The target was the regulatory protein RecX: MPMAPLTLRGKALAWLAQREHSKLELQQKLERYAQRVQANPDDIAPVIDALEAAGHLSETRFIESRVNARLSRFGNRRIEQELRAKGVAPDETLRAQLRDSELMRARRVFEAKFGRQGDRDSAESSHPASKPSPQLRARQARFLAARGFSAATVAQVLKGAGVAEEASEEEEVG

The starting antibody Fv, with VH and VL each numbered sequentially, was: VH: EVQLVESGGGLVQPGGSLRLSCAASGFFFSVGAIHWVRQAPGKGLEWVAGIRLLNSETYYADSVKGRFTISADTSKNTAYLQMNSLRAEDTAVYYCARESPNSPIQLDYWGQGTLVTVSS VL: DIQMTQSPSSLSASVGDRVTITCRASQDVLLSLAWYQQKPGKAPKLLISWAYRLQSGVPSRFSGSGSGTDFTLTISSLQPEDFATYYCQQSTGGLWTFGQGTKVEIK

This is the structural model for those sequences.
């Protein structure tokens, strides 16, 4: 016995059960679904409004979910671009939090990828802490830039690479 | 590692006030949500309050509305529960808990709890 | 607003038994349902999220099923460390509600 297509509300709830959505993303997905199942597109807005009123759709939770999924891997440019593509923008509070944390996040990403050179796939390292070659530095810069870290942040991470110093008073503050 | 540590519990008279603290570490506090859940002796879990730190949006159970205020200081990675006009039925262990950042609407890490006793 | 009713309130079982606990919501909560385990003197521990998803480190003998209003937690072969109280929980509209709990005791 073939099953009838889900209603617009039913389909939206199935998507929201899998992850958070922005209002724009959910609207766009419902528009495509309504065309496919020949549902009335005028019914989309009331469905979205009802889901938001019931708390099943939350742009705040969407921003939290997306930002938290990206903070450990990506820089601010990429995070903000992804939010904008989904029809939201960070407010000044979130922008300040992203700005204040980007350098620390970039250092963690860098250390995870490059901090144990020679240890990655084996039990030991034969490479003592040494000055990186220009070619290695260029690869490191491209890696961080590709993840959306700002040029200033990339420069700061590479300036300190390979040195585990906590004496920051002698370091030129950029 | 994620840690939540409650403090500020103690003995207080009916009508009194107490402020609980929840010190958080091991995650990005300012892009999260913190909740208070209480458990009266021998009873079940009762959600009390929550705060979404991104926009400072707050939520309260009907049993505490108007008496309790949840707040946070993101510079200290600490959430607070200000409890006023305390009643005997507020006697409970108070837990703070983190809403999971990757799967919201679940509480994936809990503190050890702090006991509040309201008694004359 | 949304009430969560667990059945049974308590049960006695032997090691190796299959245990089933149900949770009923007073209105549709879809898959927004979590299960917690609490041992005496300890904070609750998240077992299952989204009705089905086992949390990391939770033994595979635990499973969740259901959607909408009727949900089930199953322990396929009860172990000594599973004697505890279990709670279901939903969150809708920013308000969180726990079931009253189900105590699982040794027979």
């Amino acid at each position: 016995m073939p099953m009838a297509p889900l209603t617009l509300r039913g389909k939206a709830l199935a998507w929201l059960a899998q992850r958070e959505h922005s209002k724009l993303e959910l609207q766009q997905k419902l528009e495509r679904y309504a065309q496919r199942v020949q549902a009335n597109p005028d019914d989309i807005a009331p469905v979205i409004d009802a889901l938001e009123a019931a708390g099943h759709l939350s742009e705040t939770r969407f921003i939290e979910s997306r930002v938290n999924a990206r903070l450990s891997r990506f820089g601010n440019r990429r995070i903000e671009q992804e939010l904008r593509a989904k029809g939201v923008a960070p407010d000044e509070t979130l922008r300040a939090q992203l700005r204040d944390s980007e350098l620390m996040r970039a250092r963690r990403v860098f250390e995870a990828k490059f901090g144990r050179q020679g240890d990655r796939d084996s039990a030991e390292s034969s490479h003592p802490a040494s000055k990186p070659s220009p070619q290695l530095r260029a690869r490191q810069a491209r890696f961080l830039a590709a993840r959306g870290f700002s040029a200033a942040t990339v420069a700061q991470v590479l300036k300190g690479a390979g040195v585990a110093e906590e004496a920051s008073e002698e370091e030129e503050v950029g | 590692e994620v840690q939540l540590v409650e403090s500020g519990g103690g003995l207080v008279q009916p009508g009194g006030s107490l402020r609980l603290s929840c010190a958080a570490s091991g995650f990005f506090f300012s892009v999260g949500a913190i909740h208070w859940v209480r458990q009266a002796p021998g009873k079940g879990l009762e959600w009390v309050a929550g705060i979404r730190l991104l926009n400072s949006e707050t939520y309260y159970a009907d049993s505490v509305k108007g008496r309790f205020t949840i707040s946070a200081d993101t510079s200290k990675n600490t959430a607070y529960l200000q409890m006023n006009s305390l009643r005997a039925e507020d006697t409970a262990v108070y837990y703070c808990a983190r809403e999971s950042p990757n799967s919201p609407i679940q509480l994936d890490y809990w503190g050890q709890g702090t006991l509040v006793t309201v008694s004359s | 607003d949304i009430q969560m009713t667990q059945s049974p309130s308590s049960l006695s079982a032997s090691v190796g038994d299959r245990v089933t606990i149900t949770c009923r919501a007073s209105q549709d909560v879809l898959l927004s349902l979590a299960w917690y385990q609490q041992k005496p003197g300890k904070a609750p521990k998240l077992l299952i999220s989204w009705a089905y998803r086992l949390q990391s480190g939770v033994p595979s003998r635990f499973s969740g099923s259901g959607s909408g209003t009727d949900f089930t937690l199953t322990i396929s072969s009860l172990q000594p460390e599973d004697f505890a109280t279990y709670y279901c929980q939903q969150s809708t509209g920013g308000l969180w509600t726990f079931g009253q709990g189900t105590k699982v005791e040794i027979k």

Structures and binding changes alike were computed rather than measured, the changes reflecting how a prediction model rated each variant's interface.

In the first round, VH Pro104→Ser left predicted binding about the same. The proline, in CDR-H3, had rested against RecX Glu20 and Arg61. Serine stayed against Arg61 and formed a hydrogen bond to Glu20, apparently an even trade of ring packing for a polar contact. Proline was retained.

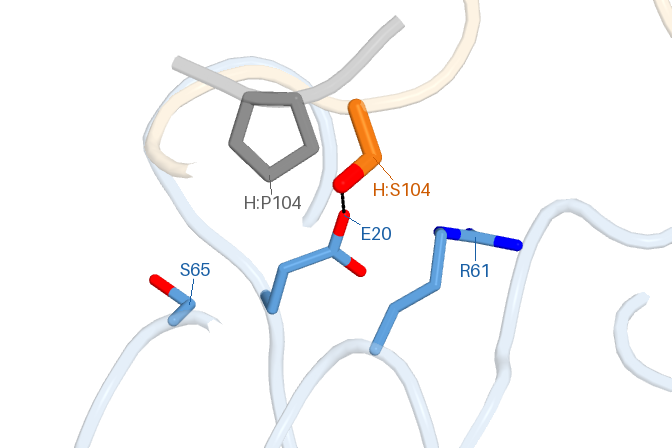
VH Pro104→Ser beside RecX Glu20, Arg61 and Ser65, with the old side chain in gray, the new one in orange and target residues in blue. Each close-up shows one of several predicted models, with close polar atoms joined by dashes; the description keeps to bonds found in a majority of the models.

VH Gln106→Ser was predicted to strengthen binding and gave the best design so far. Neither side chain at this CDR-H3 position held a lasting contact with RecX, so the contacts did not explain the gain. The smaller residue may have suited the loop's conformation.

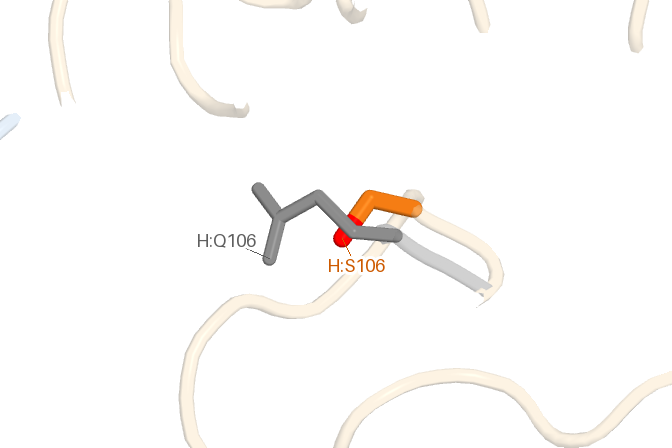
VH Gln106→Ser, with no RecX residue near enough to be drawn.

With VL Leu30→Trp added, the design was predicted to bind more tightly, and the mutation was kept. Leucine in this CDR-L1 position had touched RecX Leu13 and His56, while tryptophan also reached Arg9, Ala50 and Leu51. Nearby, VL Leu31 came against RecX Leu13, and VL Trp50 against RecX His56. The broad indole probably covered this largely nonpolar patch more fully.

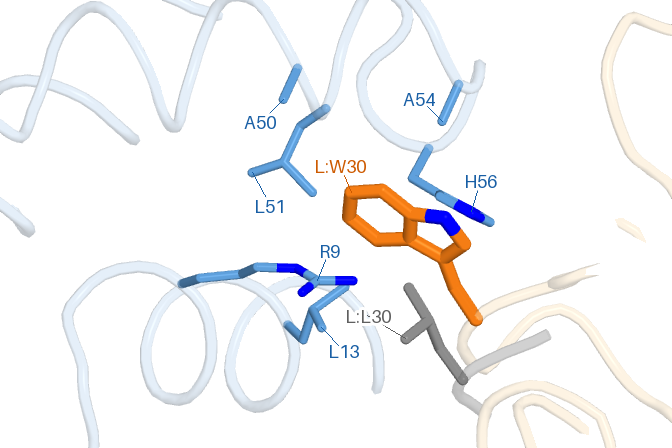
VL Leu30→Trp among RecX Arg9, Leu13, Ala50, Leu51, Ala54 and His56.

The next round, VH Leu54→Arg + VH Ile105→Tyr, scored far below the best design so far and was dropped. In CDR-H2, Leu54 had nestled among RecX Thr60, Ile63, Glu64 and Leu94, and in CDR-H3, Ile105 had leaned on RecX Arg61. The variant could not be placed reliably on the target. A charge in a partly hydrophobic site or the bulk of the new ring could have been responsible, but the pair did not separate their effects.

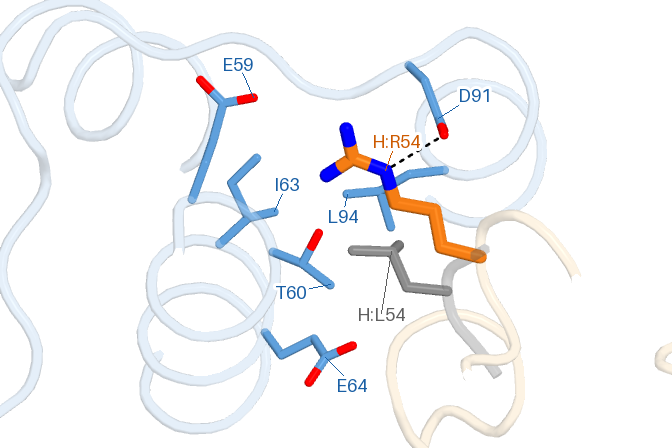
VH Leu54→Arg with RecX Glu59, Thr60, Ile63, Glu64, Asp91 and Leu94.

VL Trp50→Asn made little difference to predicted binding and was not adopted. The CDR-L2 tryptophan had covered RecX Leu16, Ala17 and His56, whereas asparagine only grazed Ala17. VL Leu31 shifted from RecX Leu13 to Ala17, and VL Trp30 lost RecX Ala50 and Leu51. That so much contact could go without a clear cost suggested that the ring at VL position 50 was dispensable.

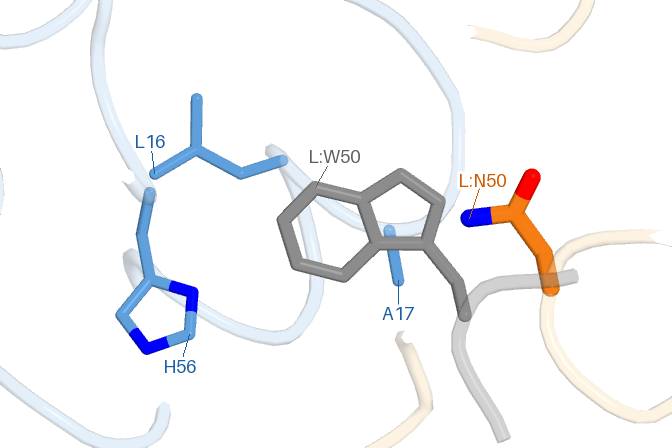
VL Trp50→Asn facing RecX Leu16, Ala17 and His56.

VH Phe28→Tyr scored level with the best design so far, so phenylalanine stayed. Both rings at this CDR-H1 position lay against RecX Leu71, Ser72 and Arg105, and the added hydroxyl found no evident partner.

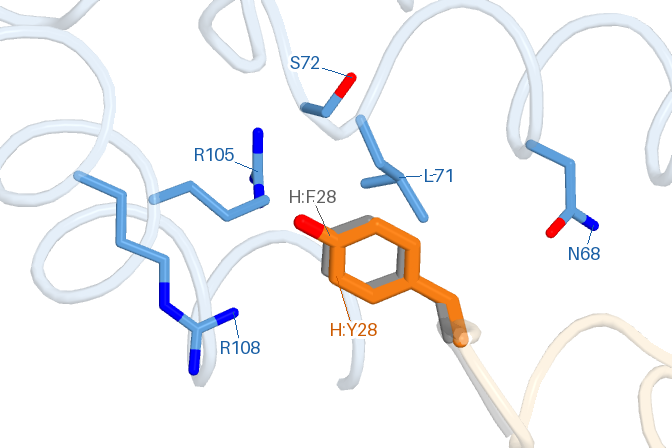
VH Phe28→Tyr near RecX Asn68, Leu71, Ser72, Arg105 and Arg108.

Predicted binding was essentially unchanged by VH Gly32→Arg, which was set aside. The CDR-H1 glycine had only brushed RecX Glu64. Arginine lay along RecX Asn68 and hydrogen-bonded to it, and VH Pro101 gained contact with RecX Ser65. The cost of ordering a long, charged side chain may have cancelled these additions.

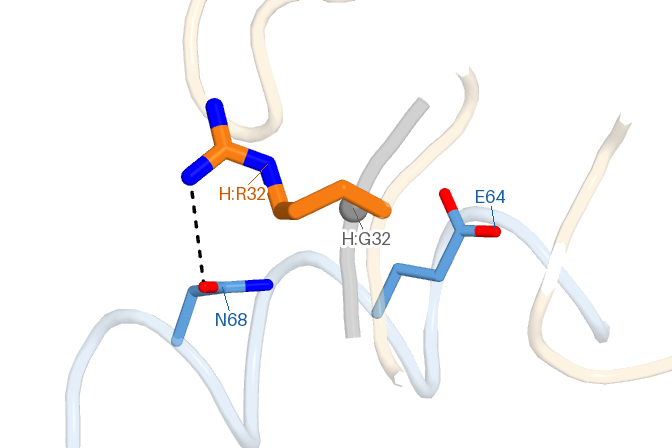
VH Gly32→Arg beside RecX Glu64 and Asn68.

VH Ile105→Gly was predicted to destabilize the complex greatly and was rejected. Isoleucine had pressed against RecX Arg61, while glycine kept no consistent contact with the target. The penalty seemed large for that contact alone, so exchanging a branched side chain for flexible glycine may also have loosened CDR-H3.

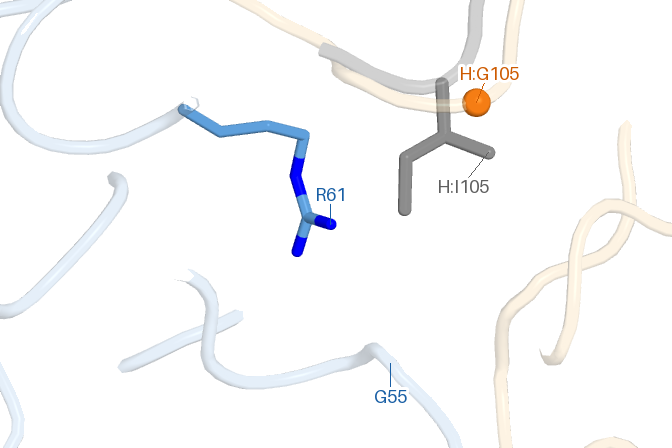
VH Ile105→Gly near RecX Gly55 and Arg61.

After VH Arg52→Asn, predicted binding was far weaker, and arginine was retained. From CDR-H2, it had lain against RecX Arg61 and formed a salt bridge with Glu64. No dependable binding arrangement emerged for the variant. Asparagine is shorter and neutral, so it presumably lacked both the reach and the charge to replace that pairing.

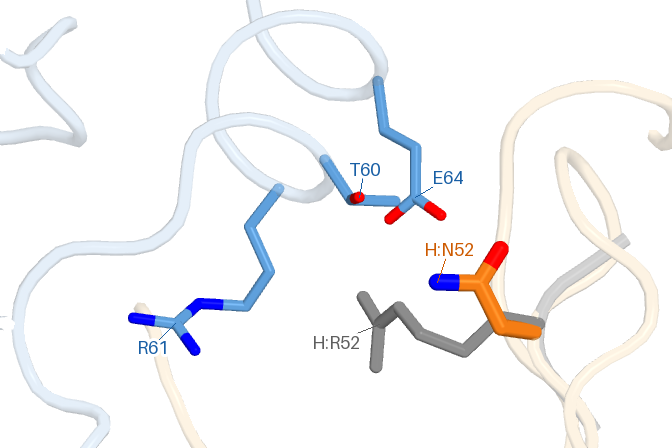
VH Arg52→Asn laid onto the earlier design's pose, with RecX Thr60, Arg61 and Glu64.

The VL Trp30→Met variant was predicted to bind about as tightly as the best design so far, and tryptophan remained. Methionine held RecX Arg9, Leu13, Leu51 and His56 but missed Ala50, while VH Ile105 picked up RecX His56. Set beside the original leucine, this suggested that reaching across the patch mattered more than aromaticity.

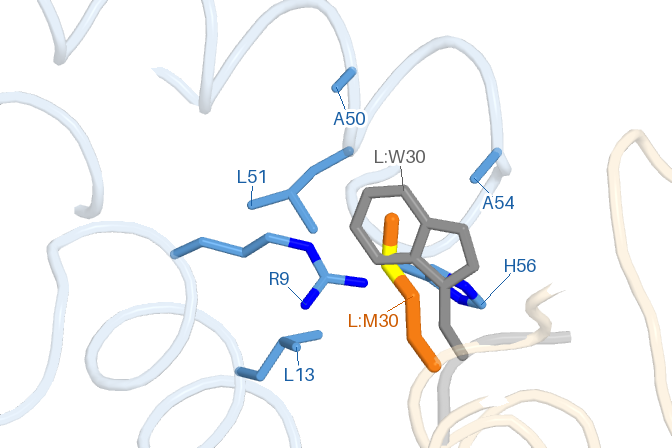
VL Trp30→Met among RecX Arg9, Leu13, Ala50, Leu51, Ala54 and His56.

VH Val31→Leu + VH Asp108→Leu was predicted to stabilize the complex, and both mutations were carried forward. In CDR-H1, valine had touched RecX Val67 and made a backbone hydrogen bond to Asn68. Leucine gave up that bond but spread along the helix over Glu64, Val67 and Asn68. VH position 108, in CDR-H3, had no persistent target contact before or after.

Elsewhere, VH Pro101 gained contact with RecX Glu64, and VH Asn102 formed a hydrogen bond to RecX Asn68. VH Ile105 left RecX Arg61, and hydrogen bonds were lost between VH Pro101 and RecX Ser65 and between VL Arg53 and RecX Gln18. Fuller coverage of the helix and an indirect adjustment of CDR-H3 were both plausible, and neither mutation could be credited alone.

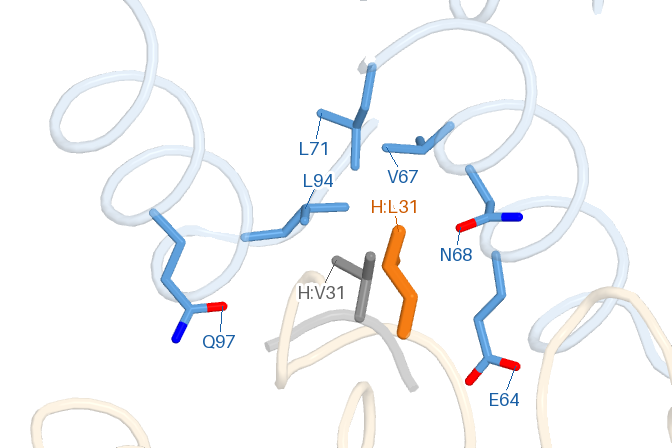
VH Val31→Leu with RecX Glu64, Val67, Asn68, Leu71, Leu94 and Gln97.

Tried again on this new background, VH Phe28→Tyr had no clear effect on predicted binding and was not kept. Phenylalanine now touched RecX Leu71 and Gln97, and tyrosine only Leu71. Either ring seemed sufficient as long as it covered that leucine.

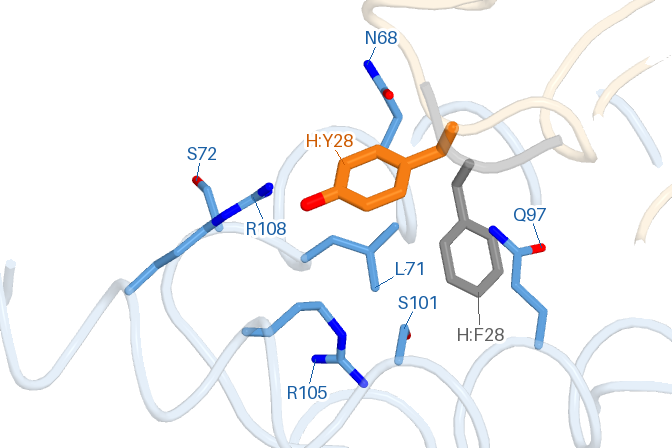
VH Phe28→Tyr near RecX Asn68, Leu71, Ser72, Gln97, Ser101, Arg105 and Arg108.

VH Asn55→Gln was predicted to weaken binding and was discarded. The CDR-H2 asparagine had by now only skimmed RecX Thr60, while the longer glutamine sat against it and made a hydrogen bond. VH Leu31 also reached RecX Leu94, VH Pro101 regained its backbone bond to RecX Ser65, and VH Ile105 returned to RecX Arg61. The bond from VH Asn102 to RecX Asn68 disappeared, which may have mattered, but the contacts gave no clear explanation.

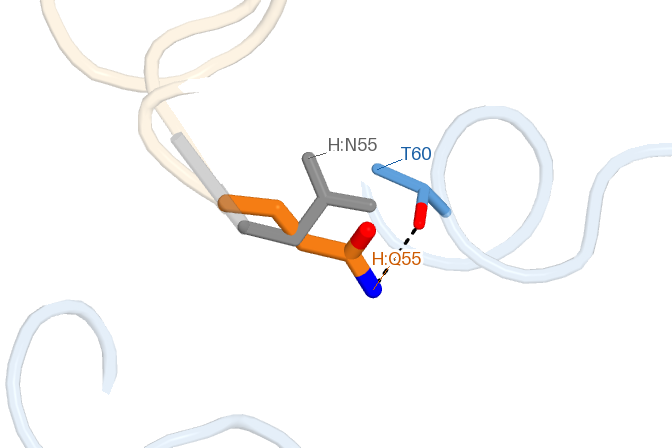
VH Asn55→Gln beside RecX Thr60.

With VH Phe28→Ser, the design was predicted to bind more weakly, so the ring stayed. Phenylalanine's contacts with RecX Leu71 and Gln97 shrank to a glancing touch on Leu71. Together with the tolerance for tyrosine, this pointed to a need for a large packing surface here.

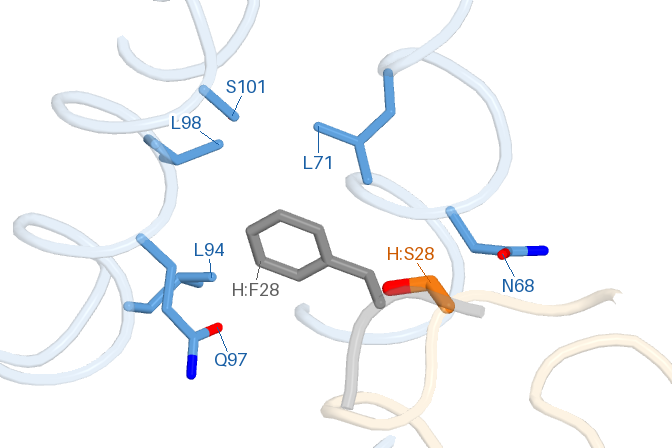
VH Phe28→Ser with RecX Asn68, Leu71, Leu94, Gln97, Leu98 and Ser101.

VL Ser91→Arg scored below the best design so far and was not taken up. The CDR-L3 serine had made no stable target contact. Arginine hydrogen-bonded to the backbone of RecX Gly55 but brought its positive charge close to RecX Arg61. VH Leu31 gained a backbone bond to RecX Asn68 and VH Pro104 met RecX Arg61, while VH Pro101 lost RecX Glu64 and Asn68, and VH Asn102 lost its bond to the latter. Repulsion and the disturbance of CDR-H3 probably outweighed the gains.

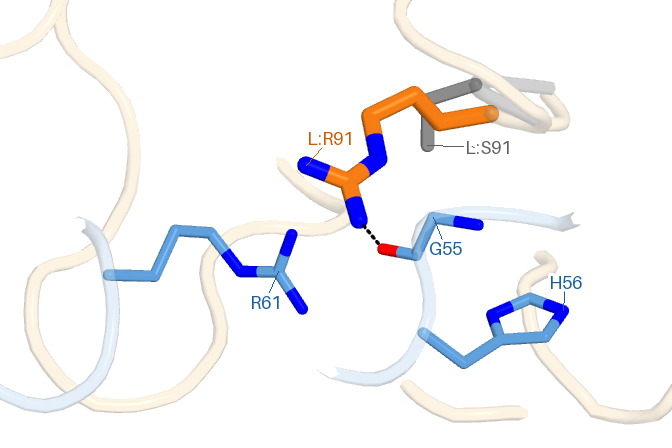
VL Ser91→Arg near RecX Gly55, His56 and Arg61.

VH Leu31→Lys made predicted binding much weaker, and leucine was retained. It had lain across RecX Glu64, Val67 and Asn68, whereas the lysine variant's position on the target was uncertain. Although Glu64 offered an opposite charge, lysine was probably too costly to bury beside Val67, where both valine and leucine had fitted.

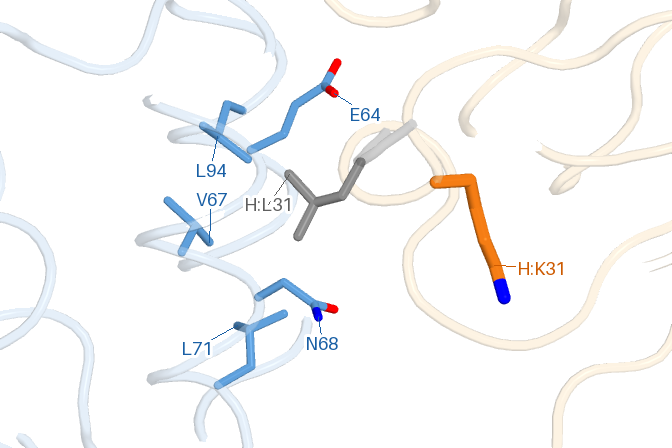
VH Leu31→Lys laid onto the earlier design's pose, with RecX Glu64, Val67, Asn68, Leu71 and Leu94.

VH Leu54→Glu was predicted to weaken binding sharply and was rejected. Leucine had occupied the site formed by RecX Thr60, Ile63, Glu64 and Leu94, and with glutamate no trustworthy model of the complex was obtained. A carboxylate would likely have been poorly solvated there and repelled by Glu64. The earlier arginine variant was consistent with a site that disfavored either charge, though it had carried a second mutation.

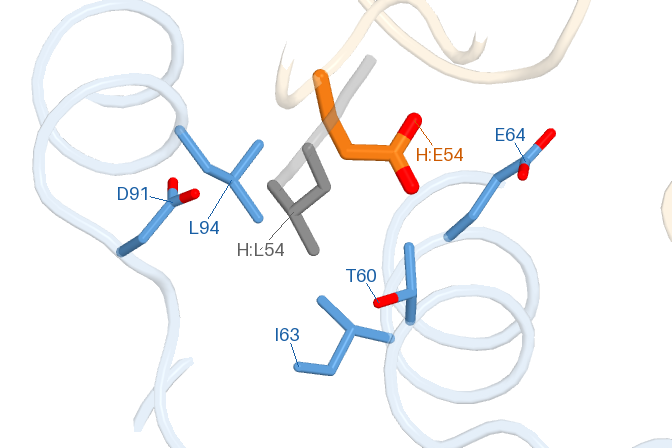
VH Leu54→Glu among RecX Thr60, Ile63, Glu64, Asp91 and Leu94.

The best design overall carried VH Val31→Leu + VH Gln106→Ser + VH Asp108→Leu + VL Leu30→Trp. It was predicted to bind far more tightly than the starting Fv, with moderate confidence in the modelled interface.

Its sequence was: VH: EVQLVESGGGLVQPGGSLRLSCAASGFFFSLGAIHWVRQAPGKGLEWVAGIRLLNSETYYADSVKGRFTISADTSKNTAYLQMNSLRAEDTAVYYCARESPNSPISLLYWGQGTLVTVSS VL: DIQMTQSPSSLSASVGDRVTITCRASQDVWLSLAWYQQKPGKAPKLLISWAYRLQSGVPSRFSGSGSGTDFTLTISSLQPEDFATYYCQQSTGGLWTFGQGTKVEIK

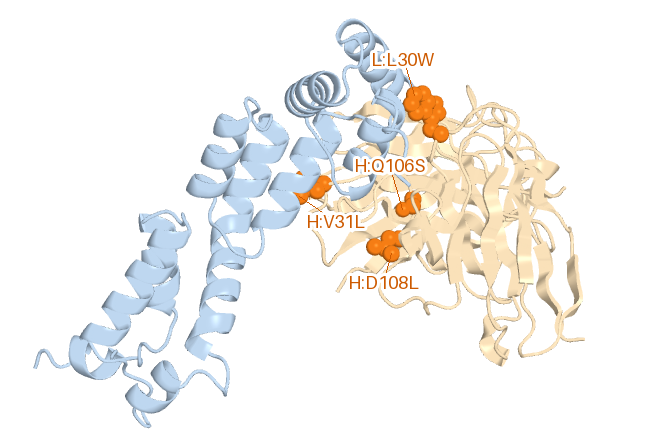
The whole final complex, with RecX in pale blue, the Fv in pale orange and the side chains that differ from the start as orange spheres.

The predictions favored a binder whose VH gripped the RecX helix from Thr60 to Leu71. That meant arginine at VH 52 to pair with RecX Glu64, leucine at VH 54 against RecX Ile63 and Leu94, an aliphatic side chain at VH 31 over RecX Val67, and an aromatic ring at VH 28 on RecX Leu71. In CDR-H3, they favored isoleucine over glycine at 105 and serine over glutamine at 106, while VH Leu108 was supported only alongside VH Leu31. On the patch around RecX Leu13, Leu51 and His56, they preferred a far-reaching hydrophobic side chain at VL 30, either tryptophan or methionine. VH 32, VH 104 and VL 50 each tolerated the replacement tried.

The predictions argued against charged residues at VH 31 or 54, much smaller side chains at VH 28, 52 or 105, glutamine at VH 55, and a positive charge at VL 91 beside RecX Arg61. New hydrogen bonds from a mutated side chain did not by themselves strengthen predicted binding, and wider nonpolar coverage was the more promising direction.